Side-chain substitutions in a minibinder against Nocardiopsis Cmr5

The starting design was a 66-residue minibinder that laid two helices against a mostly helical surface of its target, the type III-B CRISPR module-associated protein Cmr5 from Nocardiopsis. All structures described here were computed, so every effect on binding is a prediction drawn from them and none is a measurement.

Target sequence: MSSVQRLDQELSGLALKILGERVSKDLRTRMRQLPSRLRGGGLAATYAFVLSKADPNPAKELGYAYHQLAMRIAEHVCHRRLLGGNGTVLPPKRFLEALSSATPAQYARASAEVDALATWLSRLADALYEPPKVADGTGDAGNASSPAEESHG

Starting binder sequence: SLAEDLEIIRLFLEIFVRNARELMEEAEAQGGSPPALEKVARYIRNREQAYREVTAGFEEKRREAQ

Computed backbone of the complex, before any changes:
Amino acid sequence: MSSVQRLDQELSGLALKILGERVSKDLRTRMRQLPSRLRGGGLAATYAFVLSKADPNPAKELGYAYHQLAMRIAEHVCHRRLLGGNGTVLPPKRFLEALSSATPAQYARASAEVDALATWLSRLADALYEPPKVADGTGDAGNASSPAEESHG
Amino acid sequence: SLAEDLEIIRLFLEIFVRNARELMEEAEAQGGSPPALEKVARYIRNREQAYREVTAGFEEKRREAQ
Repeated sequence: MSSVQRLDQELSGLALKILGERVSKDLRTRMRQLPSRLRGGGLAATYAFVLSKADPNPAKELGYAYHQLAMRIAEHVCHRRLLGGNGTVLPPKRFLEALSSATPAQYARASAEVDALATWLSRLADALYEPPKVADGTGDAGNASSPAEESHG
Repeated sequence: SLAEDLEIIRLFLEIFVRNARELMEEAEAQGGSPPALEKVARYIRNREQAYREVTAGFEEKRREAQ
């Protein structure tokens, strides 16, 4: 298996761990926004944003997904040794410290692989999202599905 | 904690300032034309927006914890 194929398999696997088996409308929306956040704000700003929303409590669906995202970004970048080091996974705040000390080349490589992860997250969030079925006769249900689907009735 | 949130913000700002300086140096190396400087200005505005979103997120999270 080529190294490119292994990286894609690793990134898609991490994305599935972040998303889980079912994706809510809110999670889908946030994951679809993630690639553009990275392009506009960059890795460090996006990571800080993720930390500002992260919640380790699994009952907080979106906050917990952000927590998983912060952990999996740090895991991937550290395992790939993109910032140097021995592969030991850094906790999220220590990971930001490593980013702040990274050379421009290291920062660019880490950014490129996180961009690829975000692309997988966006694609898989779309694939795993199942809009709620609209009951017949209810024309104004205002959540979870596209406007066309809410008009099924 | 507040001290931990501020450290995250400090680290983000250090990276932002470094990257902004590098981008300006690249634009100056390309002659500093108005299009090159507008690209720099747009990049900086995007980072300022990101800073506002990060600080708002931390403020919201702290209100919810109280």

On the binder's first helix, Ile8, Leu11, Phe12 and Ile15 formed a nonpolar stripe over target residues including Ala44, Ala45, Ala48, Leu51, Leu96 and Leu99, while Arg18 reached the backbone of target Ser100. The second helix ran from Asn46 and Arg47, beside target Gly40 and Gly41, through Val54 and Phe58 to Lys61, near target Ala54. Binder Glu53 and Glu60 formed salt bridges with target Arg37 and Lys53, respectively. Each design below was compared with its parent sequence, meaning the best sequence up to that point.

K61L reduced predicted binding. In the parent sequence, binder Lys61 lay against target Ser52 and donated hydrogen bonds to the backbone of Leu51 and Ala54, where a target helix gives way to a loop. The leucine design could not be placed reliably on the target. A leucine side chain has no donor to offer backbone carbonyls, which probably explains the loss.

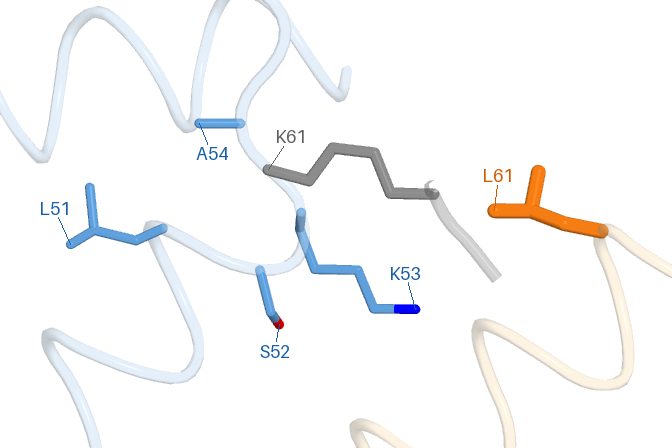
K61L laid onto the parent's pose near target Leu51, Ser52, Lys53 and Ala54, with the old side chain in gray, the new one in orange and target residues in blue. Each close-up shows one of several predicted models, with close polar atoms joined by dashes; a bond that most other predictions lack is treated as absent in the text.

V54Y gave a poorer predicted binder. Val54, on the binder's second helix, had rested on target Ala48 and Phe49, and with tyrosine there the model found no dependable arrangement of the complex. The much larger ring may have been more than the space between the helices could hold.

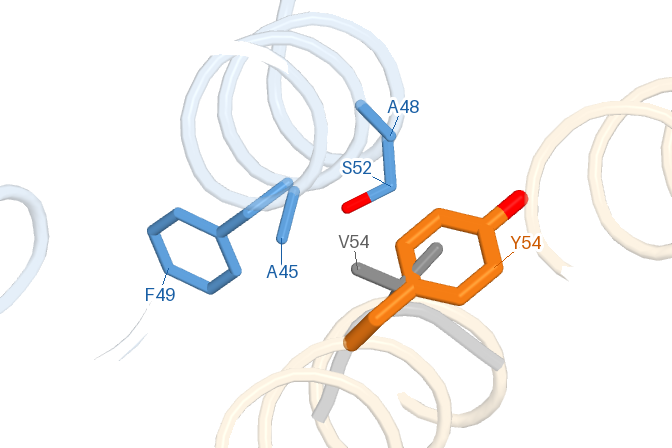
V54Y beside target Ala45, Ala48, Phe49 and Ser52.

G57Y was predicted to be harmful. Binder Gly57 only grazed target Ser52 and Lys53, and the position of the tyrosine design was uncertain. A glycine with little contact can look like a vacancy, but it may instead mark a place where two helices pass too closely for a bulky side chain.

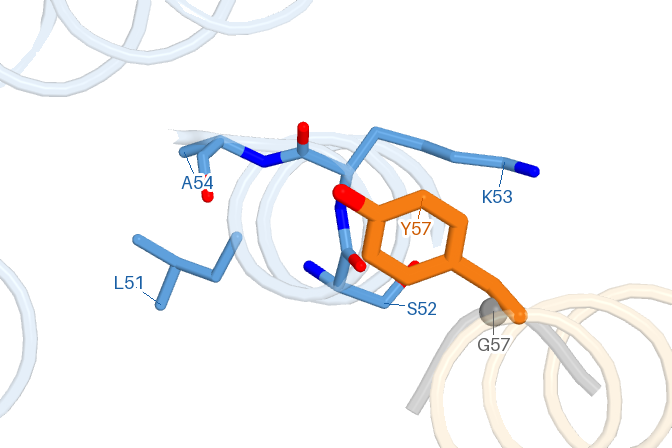
G57Y superimposed on the parent's pose, with target Leu51, Ser52, Lys53 and Ala54.

With F58T, predicted binding was reduced. The ring of binder Phe58 had covered target Leu51 and Ser52, whereas the threonine design had no well-defined binding mode. Threonine is short, partly polar and less suited to a helix, so it probably could not replace that broad nonpolar contact.

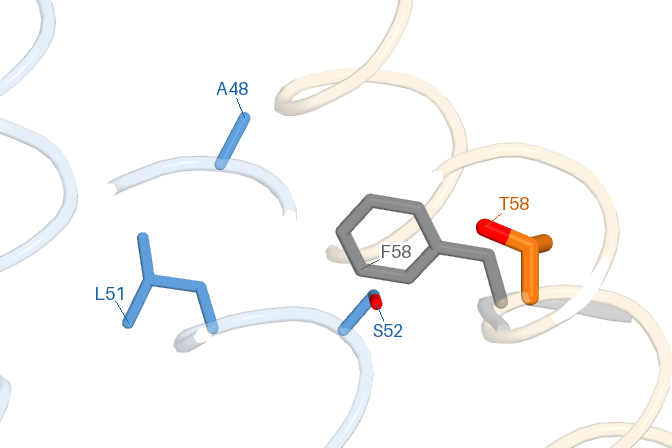
F58T and the neighboring target residues Ala48, Leu51 and Ser52.

The K61I design was a poorer predicted binder. It yielded no trustworthy complex in which to look for a replacement for the lysine's hydrogen bonds to target Leu51 and Ala54. Isoleucine and leucine fared alike, suggesting that hydrocarbon beside target Ser52 was insufficient without the amino group at the lysine's tip.

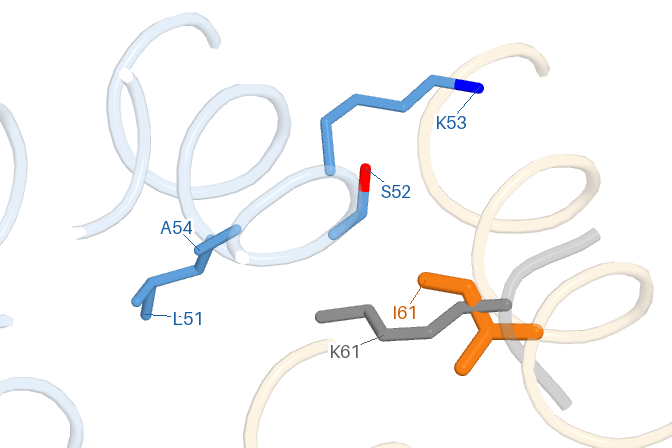
K61I next to the target segment from Leu51 to Ala54.

V54A reduced predicted binding. Alanine removed the methyl branches with which the binder's valine met target Ala48 and Phe49, and the design did not settle into a clear pose. Taken with the tyrosine result, this suggested a site with a limited size range, which alanine underfilled and tyrosine exceeded.

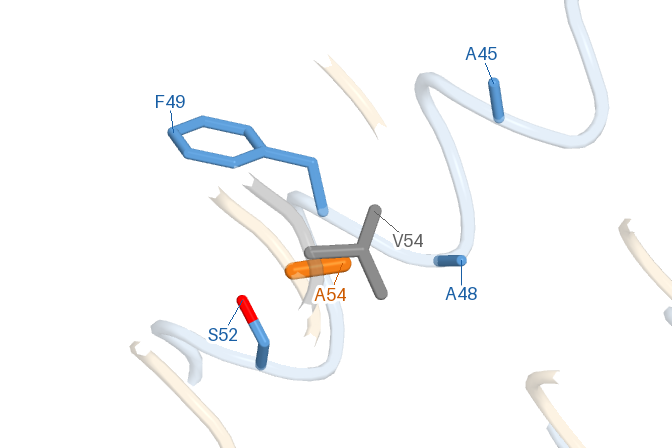
V54A facing target Ala45, Ala48, Phe49 and Ser52.

N46I left predicted binding essentially unchanged. Asparagine and isoleucine at this position on the binder's second helix both lay against target Gly40. Glycine offers no side chain to interlock with, so a more hydrophobic partner may have had little to gain. The substitution was not kept, and the starting design remained the parent sequence.

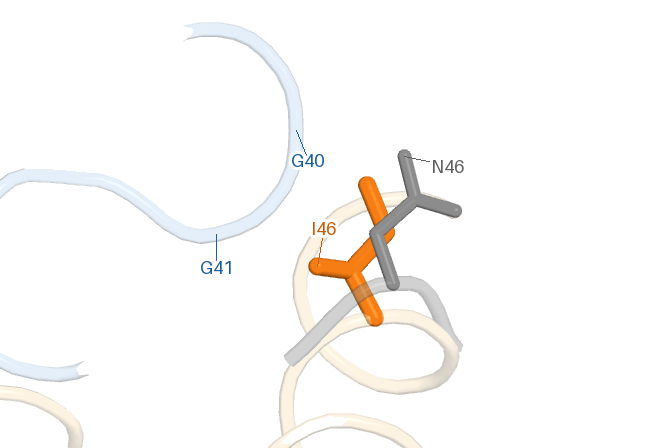
N46I alongside target Gly40 and Gly41.

V54I improved predicted binding. Binder Ile54 touched the same target residues as valine, Ala48 and Phe49. Isoleucine keeps valine's branched shape and adds a single carbon, so it plausibly filled the site more completely without the bulk of tyrosine. Contacts also shifted on the first helix, where binder Arg18 came to rest against target Ser100 and binder Ile15 lost touch with target Tyr107. The V54I design became the parent sequence.

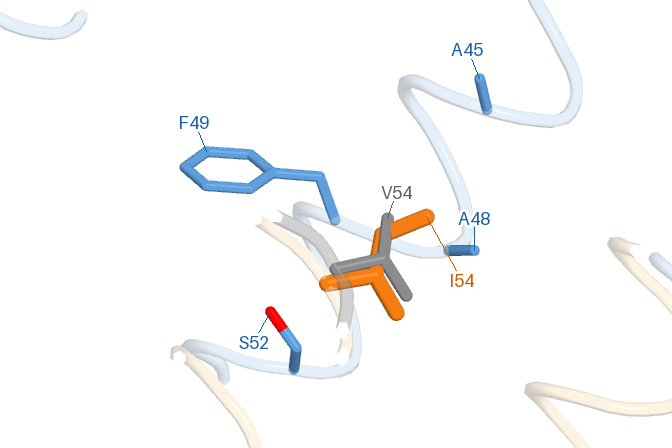
V54I with target Ala45, Ala48, Phe49 and Ser52.

I8D was predicted to be very harmful. Ile8, on the binder's first helix, had nestled among target Ala48, Leu51 and Leu96, and no credible placement emerged for the aspartate design. Burying a carboxylate among those residues would strip it of water without supplying a polar partner, a likely reason for so large a loss.

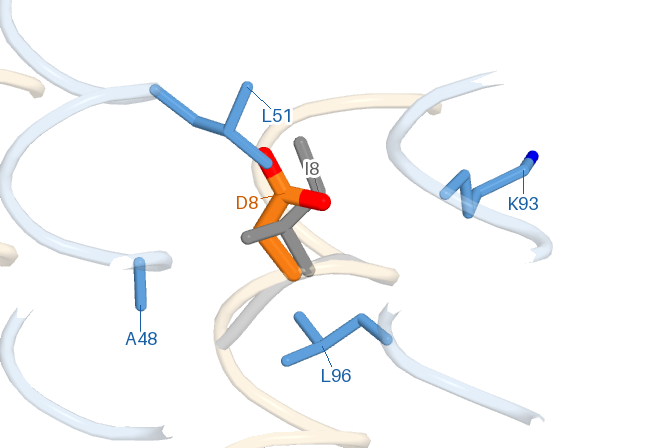
I8D overlaid on the parent's pose among target Ala48, Leu51, Lys93 and Leu96.

R18K made a better predicted binder. Arg18, on the binder's first helix, had leaned on target Ser100 and hydrogen-bonded to its backbone. Lysine gave up the packing but kept the bond, and also bonded to the backbone of Ala102 in the adjoining target loop. Its compact amino group may have fitted the carbonyls at this helix end better than arginine's wide, flat guanidinium. R18K was carried forward with V54I.

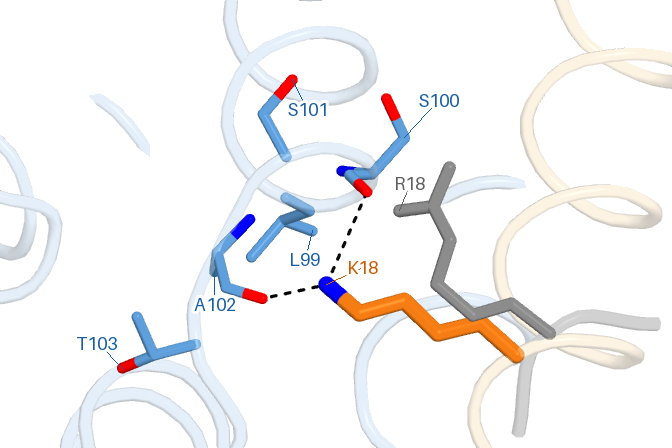
R18K beside target Leu99, Ser100, Ser101, Ala102 and Thr103.

F58Y sharply reduced predicted binding. The substitution added only a hydroxyl to the binder ring that lay over target Leu51 and Ser52, yet the complex could no longer be modeled with confidence. The hydroxyl may have lacked either room or a hydrogen-bond partner. Together with the threonine design, this pointed to a need for a large, wholly nonpolar side chain.

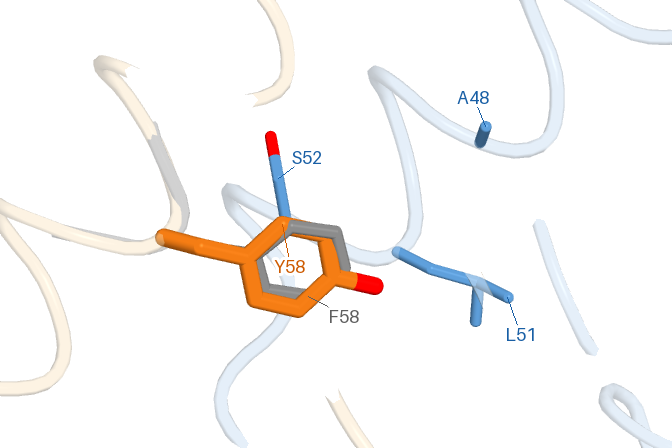
F58Y near target Ala48, Leu51 and Ser52.

A50V gave a much poorer predicted binder. Ala50, on the binder's second helix, made only glancing contact with target Ala45, and the valine design had no reliable pose. So faint a contact does not explain the size of the effect. Valine might have wedged the helices apart or strained the binder's own helix, which generally accommodates alanine more readily.

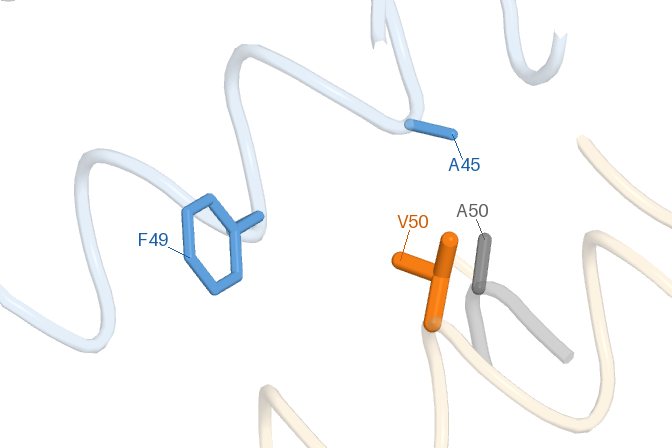
A50V opposite target Ala45 and Phe49.

E7K was predicted to be harmful. In the parent sequence, Glu7 on the binder's first helix lay against target Lys93 but also near the negatively charged Glu97. Lysine removed that pairing of like charges only to create another with Lys93, and the packing contact was lost. With target charges of both signs nearby, the reversal apparently cost more than it relieved.

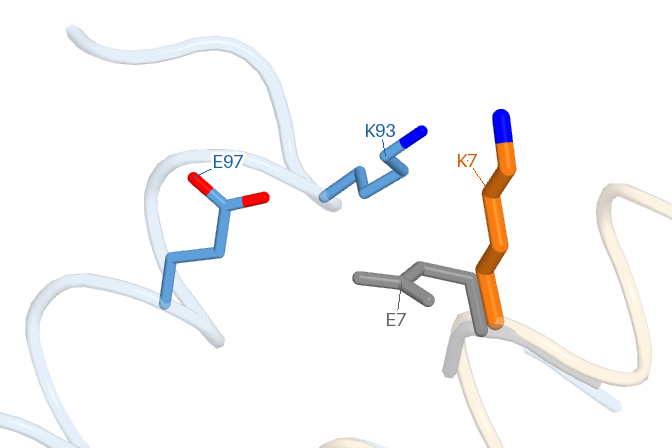
E7K with target Lys93 and Glu97.

Predicted binding was greatly reduced by L11Y. Binder Leu11 had sat against target Leu96 and Glu97 as part of the first helix's nonpolar stripe, and the tyrosine design's placement was left unresolved. A longer, rigid ring with a polar tip probably could not fit where leucine had.

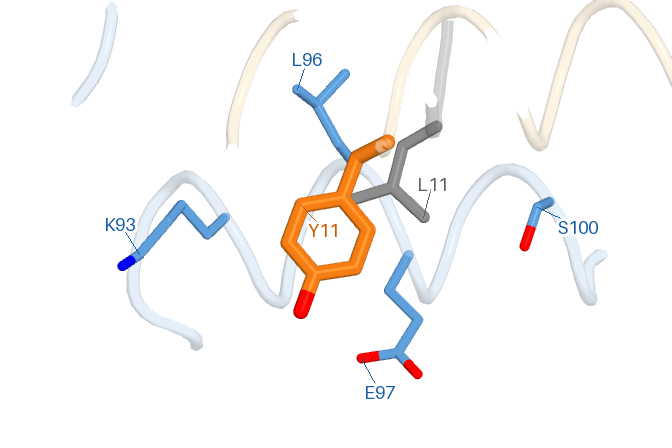
L11Y among target Lys93, Leu96, Glu97 and Ser100.

R47Q greatly improved predicted binding. Arg47, on the binder's second helix, had hydrogen-bonded to the backbone of target Gly40 and Gly41 and pressed against Gly41. Glutamine retained only the hydrogen bonding to Gly41, so the contacts alone do not account for the gain. One possibility is that a shorter, neutral donor was easier to accommodate against this bare stretch of backbone than a long, charged one. R47Q joined V54I and R18K in the parent sequence.

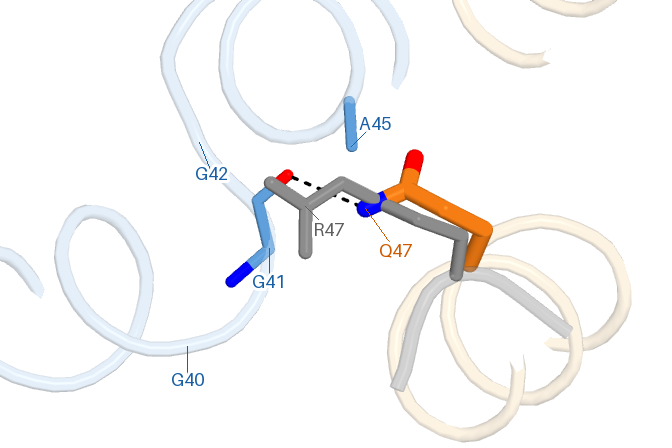
R47Q next to target Gly40, Gly41, Gly42 and Ala45.

Q30S was predicted to be harmless, with no clear benefit. Neither glutamine nor serine at this position on the binder's first helix made a lasting contact with the target, consistent with an exchange of polar residues away from the interface. The parent sequence kept Gln30.

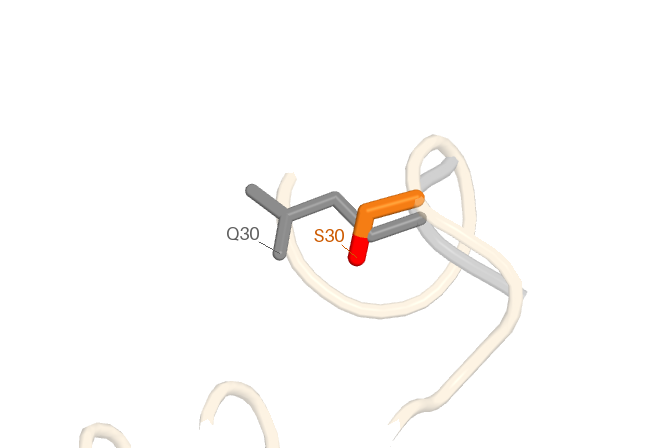
Q30S on the binder, with no target residue near enough to be drawn.

K61E produced a poorer predicted binder. Glutamate merely brushed target Ser52 and made none of the lysine's hydrogen bonds to the backbone of Leu51 and Ala54. A carboxylate cannot donate to carbonyl oxygens. Leucine, isoleucine and glutamate all lacked a side-chain donor, which is the simplest explanation for their shared outcome at this position.

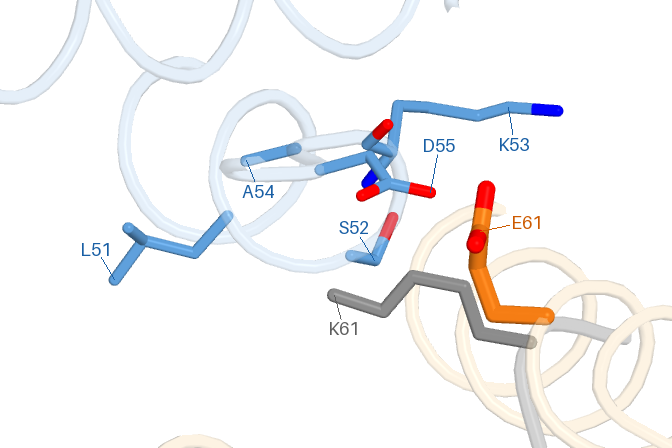
K61E beside target Leu51, Ser52, Lys53, Ala54 and Asp55.

With E22Q, predicted binding was about the same. Glu22, on the binder's first helix, had scarcely reached target Pro104, whereas glutamine settled against it. The closer contact brought no evident advantage, perhaps because it lay at the edge of the interface, and the substitution was not adopted.

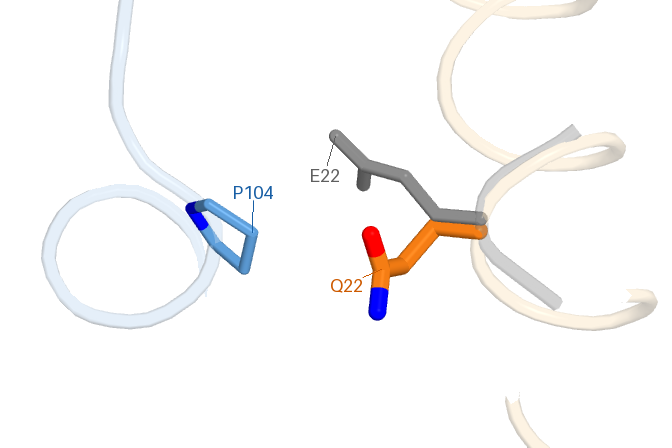
E22Q near target Pro104.

The best design overall was R18K/R47Q/V54I, a far better predicted binder than the starting design, with a confidently modeled interface.

Its sequence: SLAEDLEIIRLFLEIFVKNARELMEEAEAQGGSPPALEKVARYIRNQEQAYREITAGFEEKRREAQ

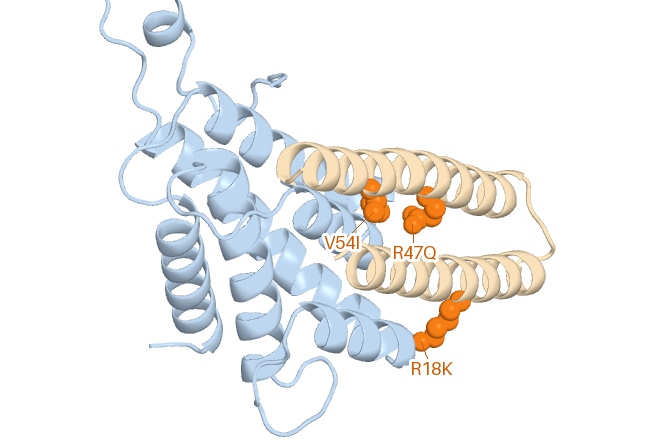
The whole R18K/R47Q/V54I complex, with the target in pale blue, the binder in pale orange and the substituted side chains as orange spheres.

For this surface of Cmr5, the predictions favored a closely fitted nonpolar center over target Ala48, Phe49, Leu51 and Leu96. On the binder, that meant aliphatic side chains at positions 8 and 11, phenylalanine at 58, and isoleucine at 54 in preference to alanine, valine or tyrosine. Binder Phe12 and Ile15 extended this surface and Glu53 kept its salt bridge to target Arg37, although no substitution tested them.

Around that center, the predictions favored hydrogen-bond donors directed at the target's backbone: binder Lys18 for Ser100 and Ala102, binder Lys61 for Leu51 and Ala54, and the binder's neutral Gln47 for Gly41. Binder positions 22, 30 and 46 tolerated the substitution tried at each. The changes to avoid, by these predictions, were a negative charge at 8, tyrosine within the nonpolar center, smaller side chains at 54 or 58, added bulk at Ala50 or Gly57, loss of the donor at 61, and a positive charge at 7 beside target Lys93.